# An antibody against an acidic face of acyl carrier protein

How do you grip a surface crowded with carboxylates? Charged side chains are comfortable in water, and a binder that covers them has to replace the interactions they give up. That is the problem posed by this acyl carrier protein from Rhodospirillales, whose helices and loops mix aspartates and glutamates with a few basic and nonpolar residues.

The target sequence is: MEEMQNDRDSVFQDICGFLEQYNRNKVEITGSTDLNSDLNIDSVAAMDIIMEVEDRYEIDIPINLVAELRTVDDLVSAVQKQKEAG

The starting antibody Fv is: VH: EVQLLESGGGLVQPGGSLRLSCAASGFNVVFFSMSWVRQAPGKGLEWVSSIRPDYPIGYYADSVKGRFTISRDNSKNTLYLQMNSLRAEDTAVYYCARKNNFNHSGETSGGVWGQGTTVTVSS VL: QAVLTQPASLSASPGASASLTCTLRSGFNIGLHGIYWYQQKPGSPPQYLLRYYKDSEKQQGSGVPSRFSGSKDASANAGILLISGLQSEDEADYYCMINHLGIMVFGGGTKLTVL

Predicted structure:
């Protein structure tokens, strides 16, 4: 339980690092932060971020799951799920 | 043992075509991102193309886009690179590479590379 | 575009250490990328050596001696391959690589000579 939460926190911190280049308004990024409405990340930039995340963790996030991602928490959960699928 | 074996290289005239094959053993190509990387004589390594496990359309370096097509045949466990409209600058050793997924192994993250197949484009 | 730059050549004596640098172009952050290192000897395909992301997350290739190690220099925006206890068999070309936007980005390679 604690070990899985610590891993999730680590993934969240890494993802915030990837998102920083898109955080032009310097808002506090939280799990509920919406990639599009809060960070102005359009579908092209979102795919770029997904590919960087895949490369960082050496995972493949299914394309149909990518279409459903809206928040930072969604992305963190998708990463953890794919890391655990192996 | 995971292995990749490239074949199909040869001598071809500019404007010609070749199809490269990469036979995989020890794993199923359907579950991995696969890539082609090339190395011109005396030069460094250059990424050419990749294909994802869950999507049939690949992506390509600008230098080959529109001329090369990556594909796989899951029944033969083989990756292909169809090369059309070949140019002298396409002359290289072509390597097949598998992206290691953390999901399938904790031991090796750098991928698996084949031995290479040589393509020479010369008039 | 993400670009990795390596010095073209480096020489070191047997028994010494060699530090091979791999600098990522300004505007990109090496801290966000796992850095892959490959060794290539004449007439052979590249051989995977190791991947380094951070001290708690690094992978050694199968059979690669522990005298090969990776690190990063954040102030230089660079990855580093350290080879200690150099042996004549370490004479080879060395390539760094990162994945960026699903693309393998290679450095130009460093020719290491052991004299």
């Amino acid at each position: 339980m604690e070990e899985m939460q610590n891993d999730r926190d680590s993934v969240f911190q890494d993802i915030c690092g990837f998102l920083e280049q898109y955080n032009r308004n310097k808002v506090e990024i939280t799990g509920s932060t919406d990639l599009n409405s809060d960070l102005n990340i359009d579908s092209v930039a979102a795919m770029d971020i997904i590919m960087e995340v895949e490369d960082r963790y050496e995972i493949d996030i299914p394309i149909n799951l990518v279409a459903e991602l809206r928040t930072v928490d969604d992305l963190v959960s998708a990463v953890q799920k794919q890391k655990e699928a192996g | 043992e995971v292995q990749l074996l490239e074949s199909g290289g040869g001598l071809v005239q500019p404007g010609g075509s070749l199809r490269l094959s990469c036979a995989a053993s020890g794993f199923n190509v359907v579950f991995f991102s696969m890539s082609w990387v090339r190395q011109a004589p005396g030069k460094g390594l250059e990424w050419v193309s990749s294909i994802r496990p869950d999507y049939p359309i690949g992506y390509y370096a600008d230098s080959v886009k529109g001329r090369f097509t990556i594909s796989r045949d899951n029944s033969k466990n083989t990756l292909y690179l169809q090369m059309n409209s070949l140019r002298a600058e396409d002359t290289a050793v072509y390597y097949c590479a598998r992206k290691n997924n953390f999901n399938h192994s904790g031991e090796t993250s750098g991928g698996v590379w084949g031995q290479g197949t040589t393509v020479t484009v010369s008039s | 575009q993400a670009v990795l730059t390596q010095p073209a050549s480096l020489s070191a004596s047997p028994g010494a250490s060699a530090s091979l640098t791999c600098t990522l172009r300004s505007g990109f952050n090496i801290g966000l990328h796992g850095i892959y290192w490959y060794q290539q000897k004449p007439g052979s395909p590249p051989q995977y050596l190791l991947r380094y992301y951070k001290d708690s997350e690094k992978q050694q290739g199968s059979g690669v001696p522990s005298r090969f190690s990776g690190s990063k220099d954040a102030s230089a925006n660079a990855g580093i391959l350290l080879i200690s206890g150099l042996q004549s068999e370490d004479e080879a070309d060395y390539y760094c690589m990162i994945n960026h936007l699903g693309i393998m980005v290679f450095g130009g390679g460093t020719k290491l000579t052991v004299l």

Every structure and outcome here is a computed prediction, and nothing has been measured. Each trial ranks a single mutation against the incumbent, the best design so far. Antibody residues carry HC or LC for the heavy or light chain, and residues without a prefix belong to the target. Numbering is sequential along each chain and follows no antibody scheme.

## Around Glu58, Phe18 and Arg56

The first trial, HC S109R, replaces a CDR-H3 serine that only grazes Glu58. For this variant, predicted affinity holds steady, so the starting design remains the incumbent. The arginine lies against Glu58 and forms a salt bridge, which may only just repay the cost of desolvating and ordering a long side chain.

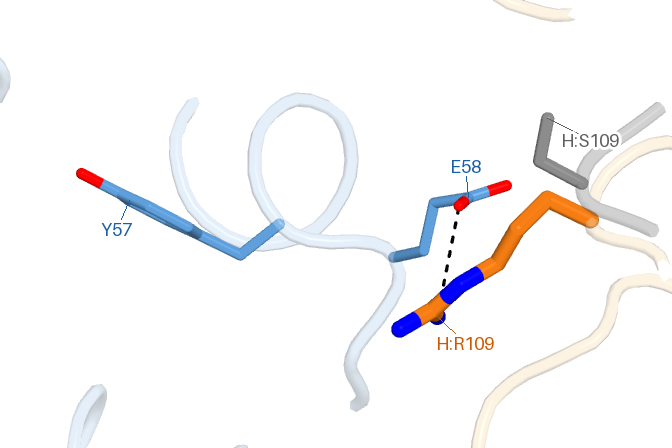
HC S109R is shown near Tyr57 and Glu58, with the old side chain gray, the new one orange and target residues blue. These views use one predicted model apiece and draw its polar contacts as dashes; the description keeps to bonds found in a majority of the models.

In CDR-L1, LC L32D puts a carboxylate in place of a leucine resting on Phe18. Its modelled binding is probably indistinguishable from the incumbent's. The aspartate finds no lasting partner, suggesting that the leucine's nonpolar contact contributes little.

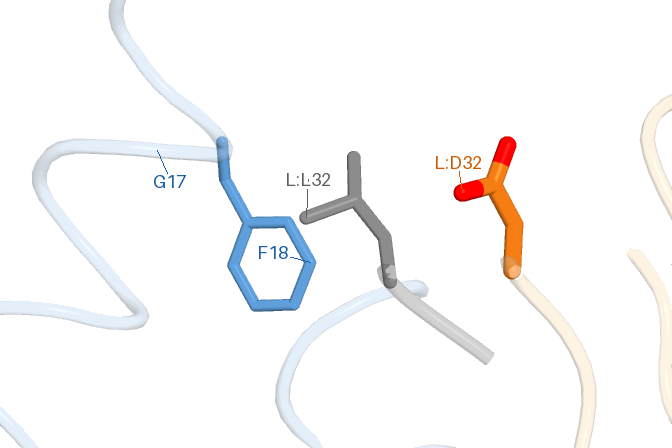
LC L32D is shown with Gly17 and Phe18.

LC E57R reverses the charge of a CDR-L2 glutamate that pairs with Arg56. It leaves the predicted hold on the target looser. The arginine reaches Asp7 for a new salt bridge and leans on Arg56 and Tyr57, but brings positive charge near Arg56 and Lys83. Trading attraction for repulsion may explain the decline, along with changes elsewhere that include a lost bridge between HC Lys99 and Asp55.

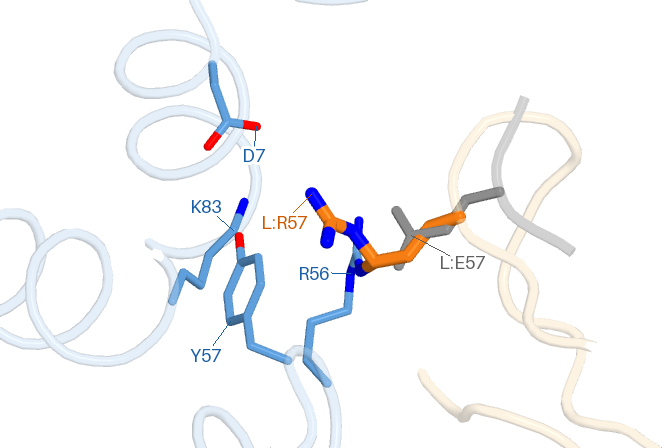
LC E57R is shown among Asp7, Arg56, Tyr57 and Lys83.

## The heavy chain around the Asp60 loop

HC R52I removes a CDR-H2 arginine that bridges to Glu54 and Asp60 and hydrogen-bonds to the Ile61 backbone. Computed binding is unaffected. The isoleucine merely brushes Met51, while HC Tyr55 settles against Met47. That packing may compensate, or the arginine's polar contacts may be worth little in competition with water.

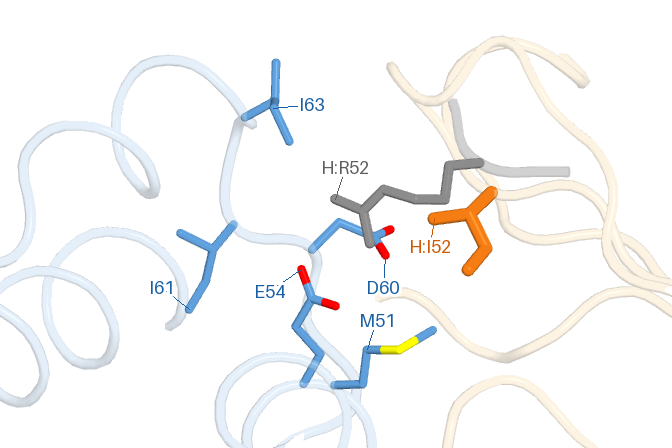
HC R52I is shown with Met51, Glu54, Asp60, Ile61 and Ile63.

In CDR-H3, HC N103E changes an asparagine that hydrogen-bonds to the Gln82 backbone. The mutation appears inconsequential for predicted binding. The glutamate skims Lys83 and Gly86, and neighbouring HC Asn101 and HC Phe102 lose their hydrogen bonds to Asp60 and Glu58. This stretch seems able to shed contacts cheaply.

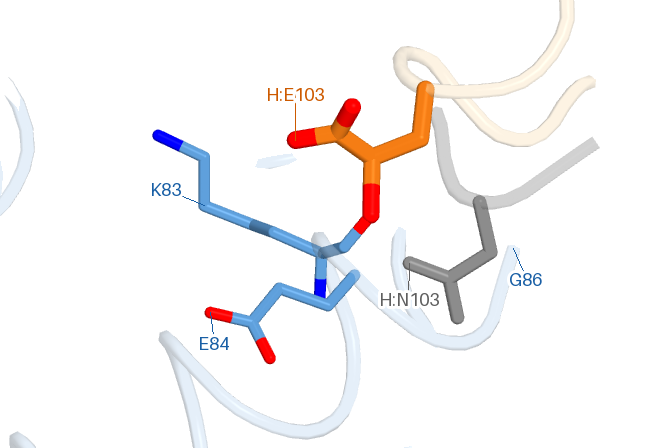
HC N103E is shown near Lys83, Glu84 and Gly86, with the old binder overlaid on the new pose.

HC N101T alters the asparagine that hydrogen-bonds to Asp60. Predicted affinity stays level. Threonine gives up that bond and makes only glancing contact with Glu58, further evidence that the bond is dispensable.

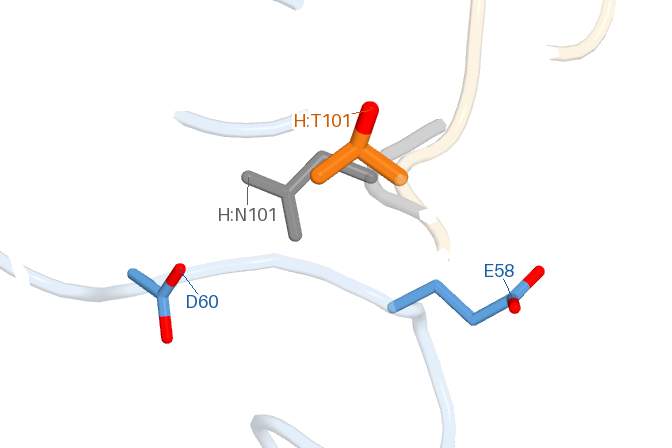
HC N101T is shown with Glu58 and Asp60.

Back in CDR-H2, HC D54M replaces an aspartate bonded to the Ile63 backbone. The variant is expected to bind about as well as the incumbent. Methionine makes no consistent contact, though LC Tyr36 gains packing against Glu58 and the LC Leu101 backbone bonds to Asp55. The original hydrogen bond looks minor or easily offset.

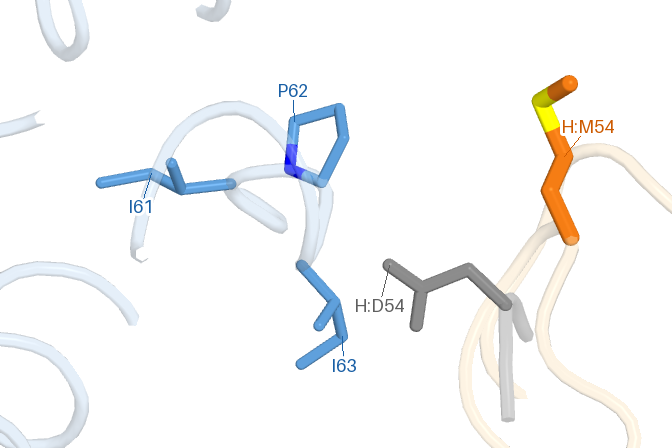
HC D54M is shown beside Ile61, Pro62 and Ile63.

## Asp55, Phe18 and the adjoining surface

HC K99N exchanges a CDR-H3 lysine, salt-bridged to Asp55, for a shorter, neutral amide. This leaves the modelled grip far looser. The asparagine has no stable partner, and the backbone hydrogen bond between HC Phe102 and Glu58 also disappears. Since that bond is lost harmlessly in HC N103E, the missing charge pair is the likelier cause.

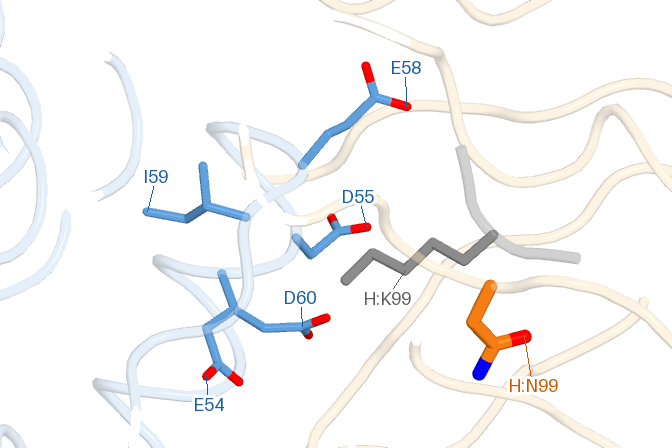
HC K99N is shown with Glu54, Asp55, Glu58, Ile59 and Asp60.

LC L32Y swaps the leucine against Phe18 for an aromatic ring. Predicted binding is essentially unchanged. Tyrosine keeps the contact, but with leucine, aspartate and tyrosine all ranking alike, this position seems to carry little load.

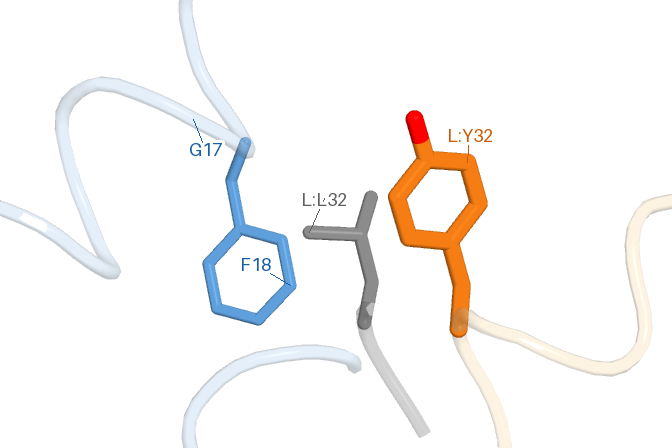
LC L32Y is shown beside Gly17 and Phe18.

HC P53E replaces a CDR-H2 proline that sits against Asp60. It appears neutral for computed binding. The glutamate still touches Asp60, bringing negative charges together, while HC Asn103 and HC Ser109 gain hydrogen bonds to Gln82 and Glu58. These may balance the repulsion, or water may screen it.

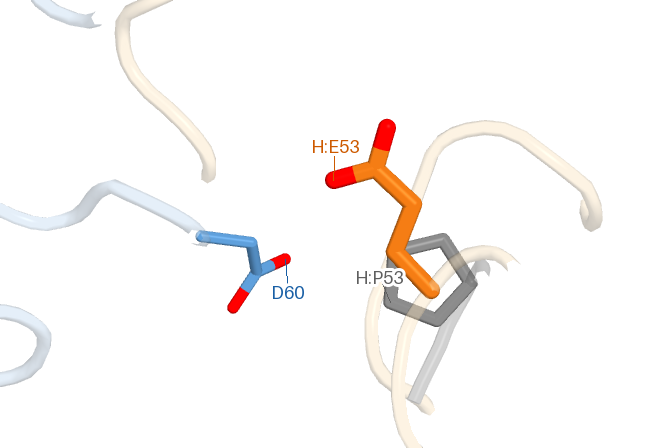
HC P53E is shown next to Asp60.

In CDR-L3, LC N99Y enlarges an asparagine lying against Asp55. Predicted affinity improves, and this variant becomes the incumbent, so the mutation carries forward. Tyrosine touches the same residue, and the contacts alone do not explain the gain. Its broad, rigid ring may simply fill the space better.

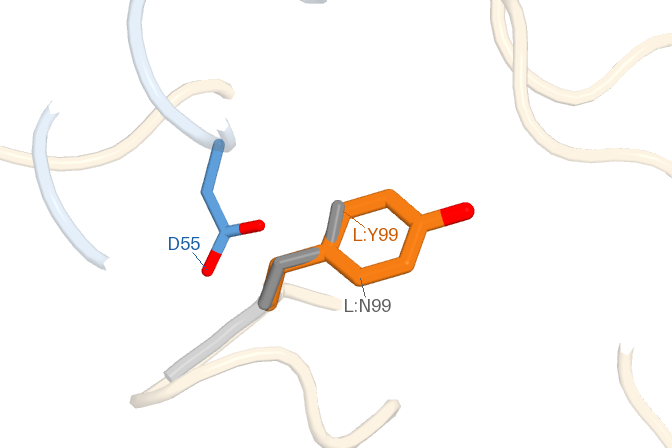
LC N99Y is shown next to Asp55.

HC R52L removes the arginine that, in this incumbent, pairs with Glu54 and bonds to the Ile61 backbone. Modelled binding is probably no different. Leucine makes no persistent contact, and Asp60 trades its bond with HC Asn101 for one between its backbone and HC Asn103. As with isoleucine, the arginine's contacts appear expendable.

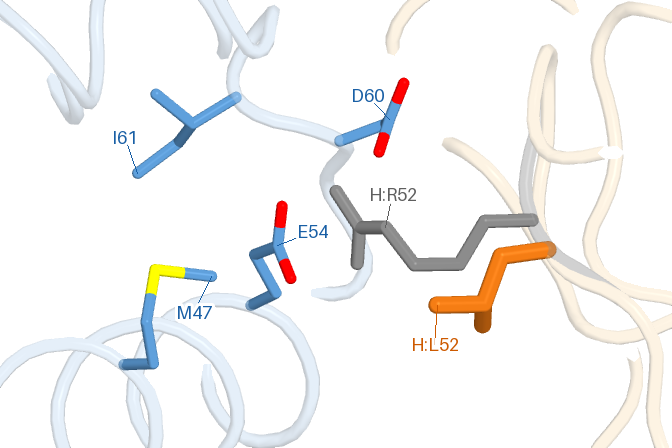
HC R52L is shown with Met47, Glu54, Asp60 and Ile61.

## The neighbouring charges of Asp55 and Arg56

LC E57W puts a bulky, neutral ring in place of the glutamate paired with Arg56. It leaves the predicted hold weaker than the incumbent's. Tryptophan rests against Tyr57 but cannot form the salt bridge. Both replacements tried here lose that bridge and fare worse, which points to the value of a negative charge facing Arg56.

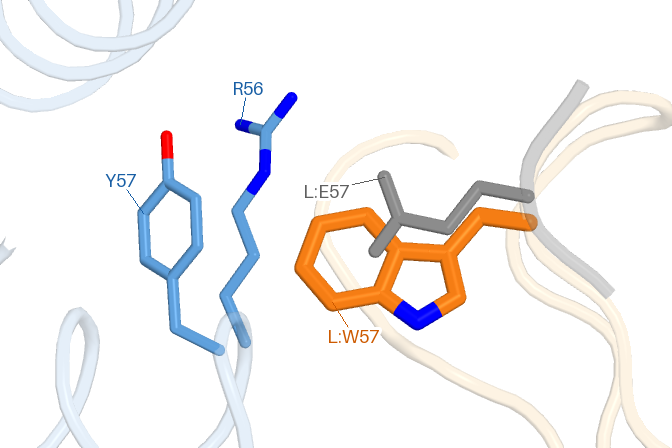
LC E57W is shown with Arg56 and Tyr57.

HC K99Y substitutes tyrosine for the lysine that pairs with Asp55. Computed binding is greatly diminished. The tyrosine is well connected, touching Asp55 and hydrogen-bonding to its side chain and to the backbone of Glu54 and Asp55, although other heavy-chain contacts with Glu58, Asp60 and Ile61 slip away. Taken with the asparagine result, this suggests that neutral contacts cannot stand in for the positive charge.

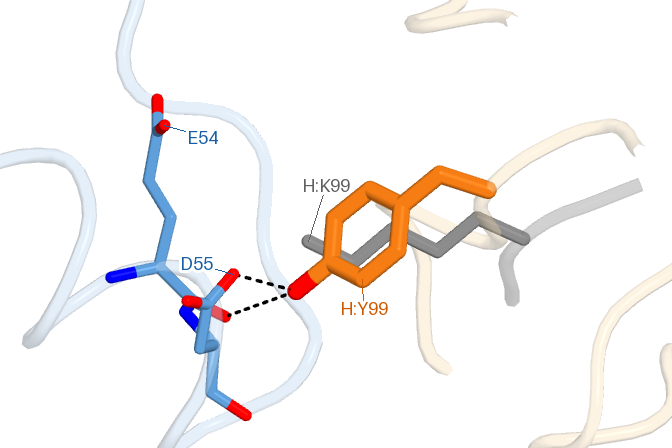
HC K99Y is shown with Glu54 and Asp55.

In CDR-L2, LC Y53K replaces a tyrosine that both lies against Arg56 and hydrogen-bonds to it. The mutation appears severely detrimental to predicted binding. Lysine manages only a bond to the Arg56 backbone, and the LC Leu101 backbone loses its bond to Glu52. An aromatic ring is a good neighbour for arginine's flat, charged group, and a flexible cation is probably a poor substitute.

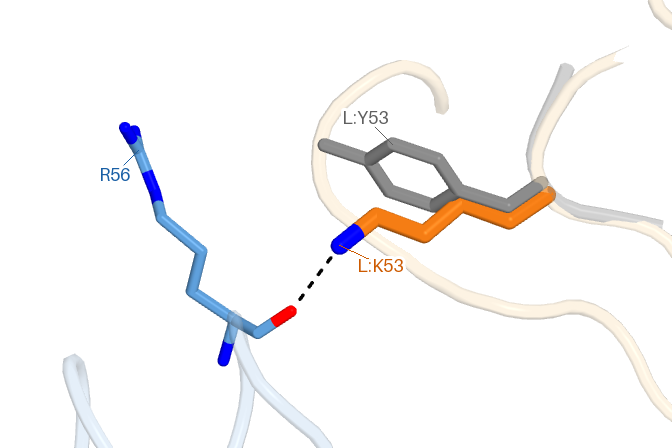
LC Y53K is shown beside Arg56, with the old binder overlaid on the new pose.

Next door, LC K54N neutralises a lysine whose positive charge sits near Arg56. Expected affinity holds steady. The asparagine removes the apparent repulsion and makes no regular contact of its own, so the lysine probably costs little to begin with.

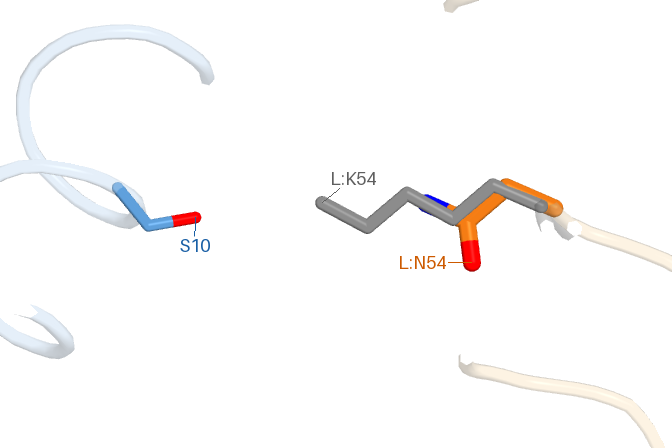
LC K54N is shown with Ser10.

## The helix bearing Asp48 and Glu52

In CDR-L3, LC L101R replaces a leucine that leans on Asp48 and Glu52 and bonds through its backbone to Glu52. Predicted binding is probably tighter than the incumbent's, and the mutation is kept. Arginine preserves the packing, extends it to Met51 and forms salt bridges with Asp48 and Glu52. Its backbone now bonds to Asp55, while LC His100 loses a hydrogen bond to Glu52. The likely advantage is that arginine offers both a hydrocarbon stem for packing and a charge for carboxylates that leucine could only cover.

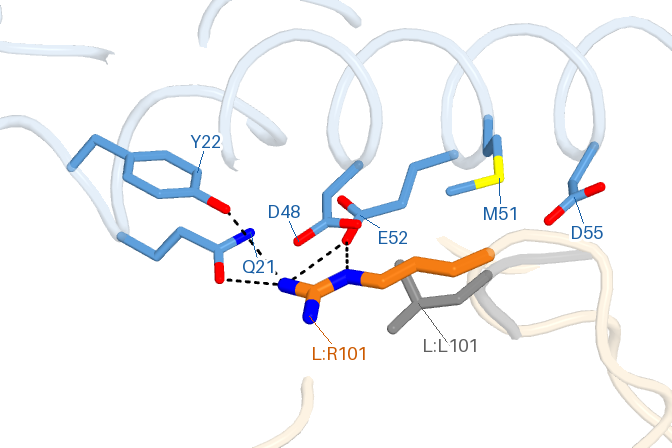
LC L101R is shown among Gln21, Tyr22, Asp48, Met51, Glu52 and Asp55.

## The interface as a whole

The best design overall combines LC N99Y and LC L101R with an unchanged heavy chain. It is predicted to bind far better than the starting design, and its interface is modelled with confidence.

Its sequence is: VH: EVQLLESGGGLVQPGGSLRLSCAASGFNVVFFSMSWVRQAPGKGLEWVSSIRPDYPIGYYADSVKGRFTISRDNSKNTLYLQMNSLRAEDTAVYYCARKNNFNHSGETSGGVWGQGTTVTVSS VL: QAVLTQPASLSASPGASASLTCTLRSGFNIGLHGIYWYQQKPGSPPQYLLRYYKDSEKQQGSGVPSRFSGSKDASANAGILLISGLQSEDEADYYCMIYHRGIMVFGGGTKLTVL

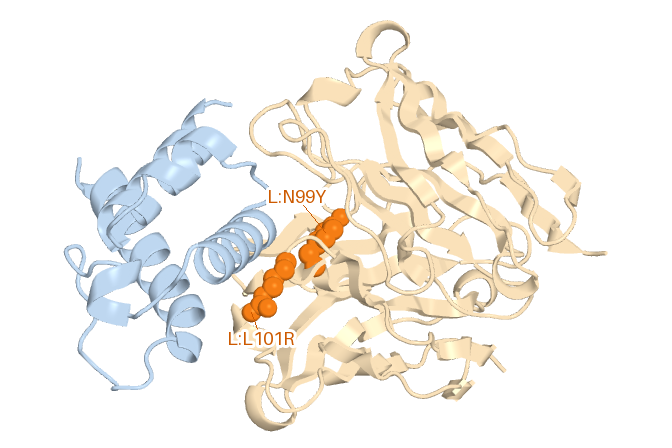
The final complex shows the target in pale blue and the binder in pale orange, with the LC N99Y and LC L101R side chains as orange spheres.

The predictions favor a binder built around Asp55, Arg56 and the acidic helix leading up to them. Asp55 is best served by the positive charge of HC Lys99 and the ring of LC Tyr99. Arg56 prefers the aromatic, hydrogen-bonding LC Tyr53 together with the acidic LC Glu57. Facing Asp48 and Glu52, the long, basic LC Arg101 does better than leucine.

There is more freedom at HC positions 52, 53, 54, 101, 103 and 109 and LC positions 32 and 54, where the single mutations tried change predicted binding little, even when a salt bridge comes or goes. What the predictions argue against is neutralising HC Lys99, trading the ring of LC Tyr53 for a positive charge, or giving up the carboxylate of LC Glu57, even when the replacement makes new contacts of its own.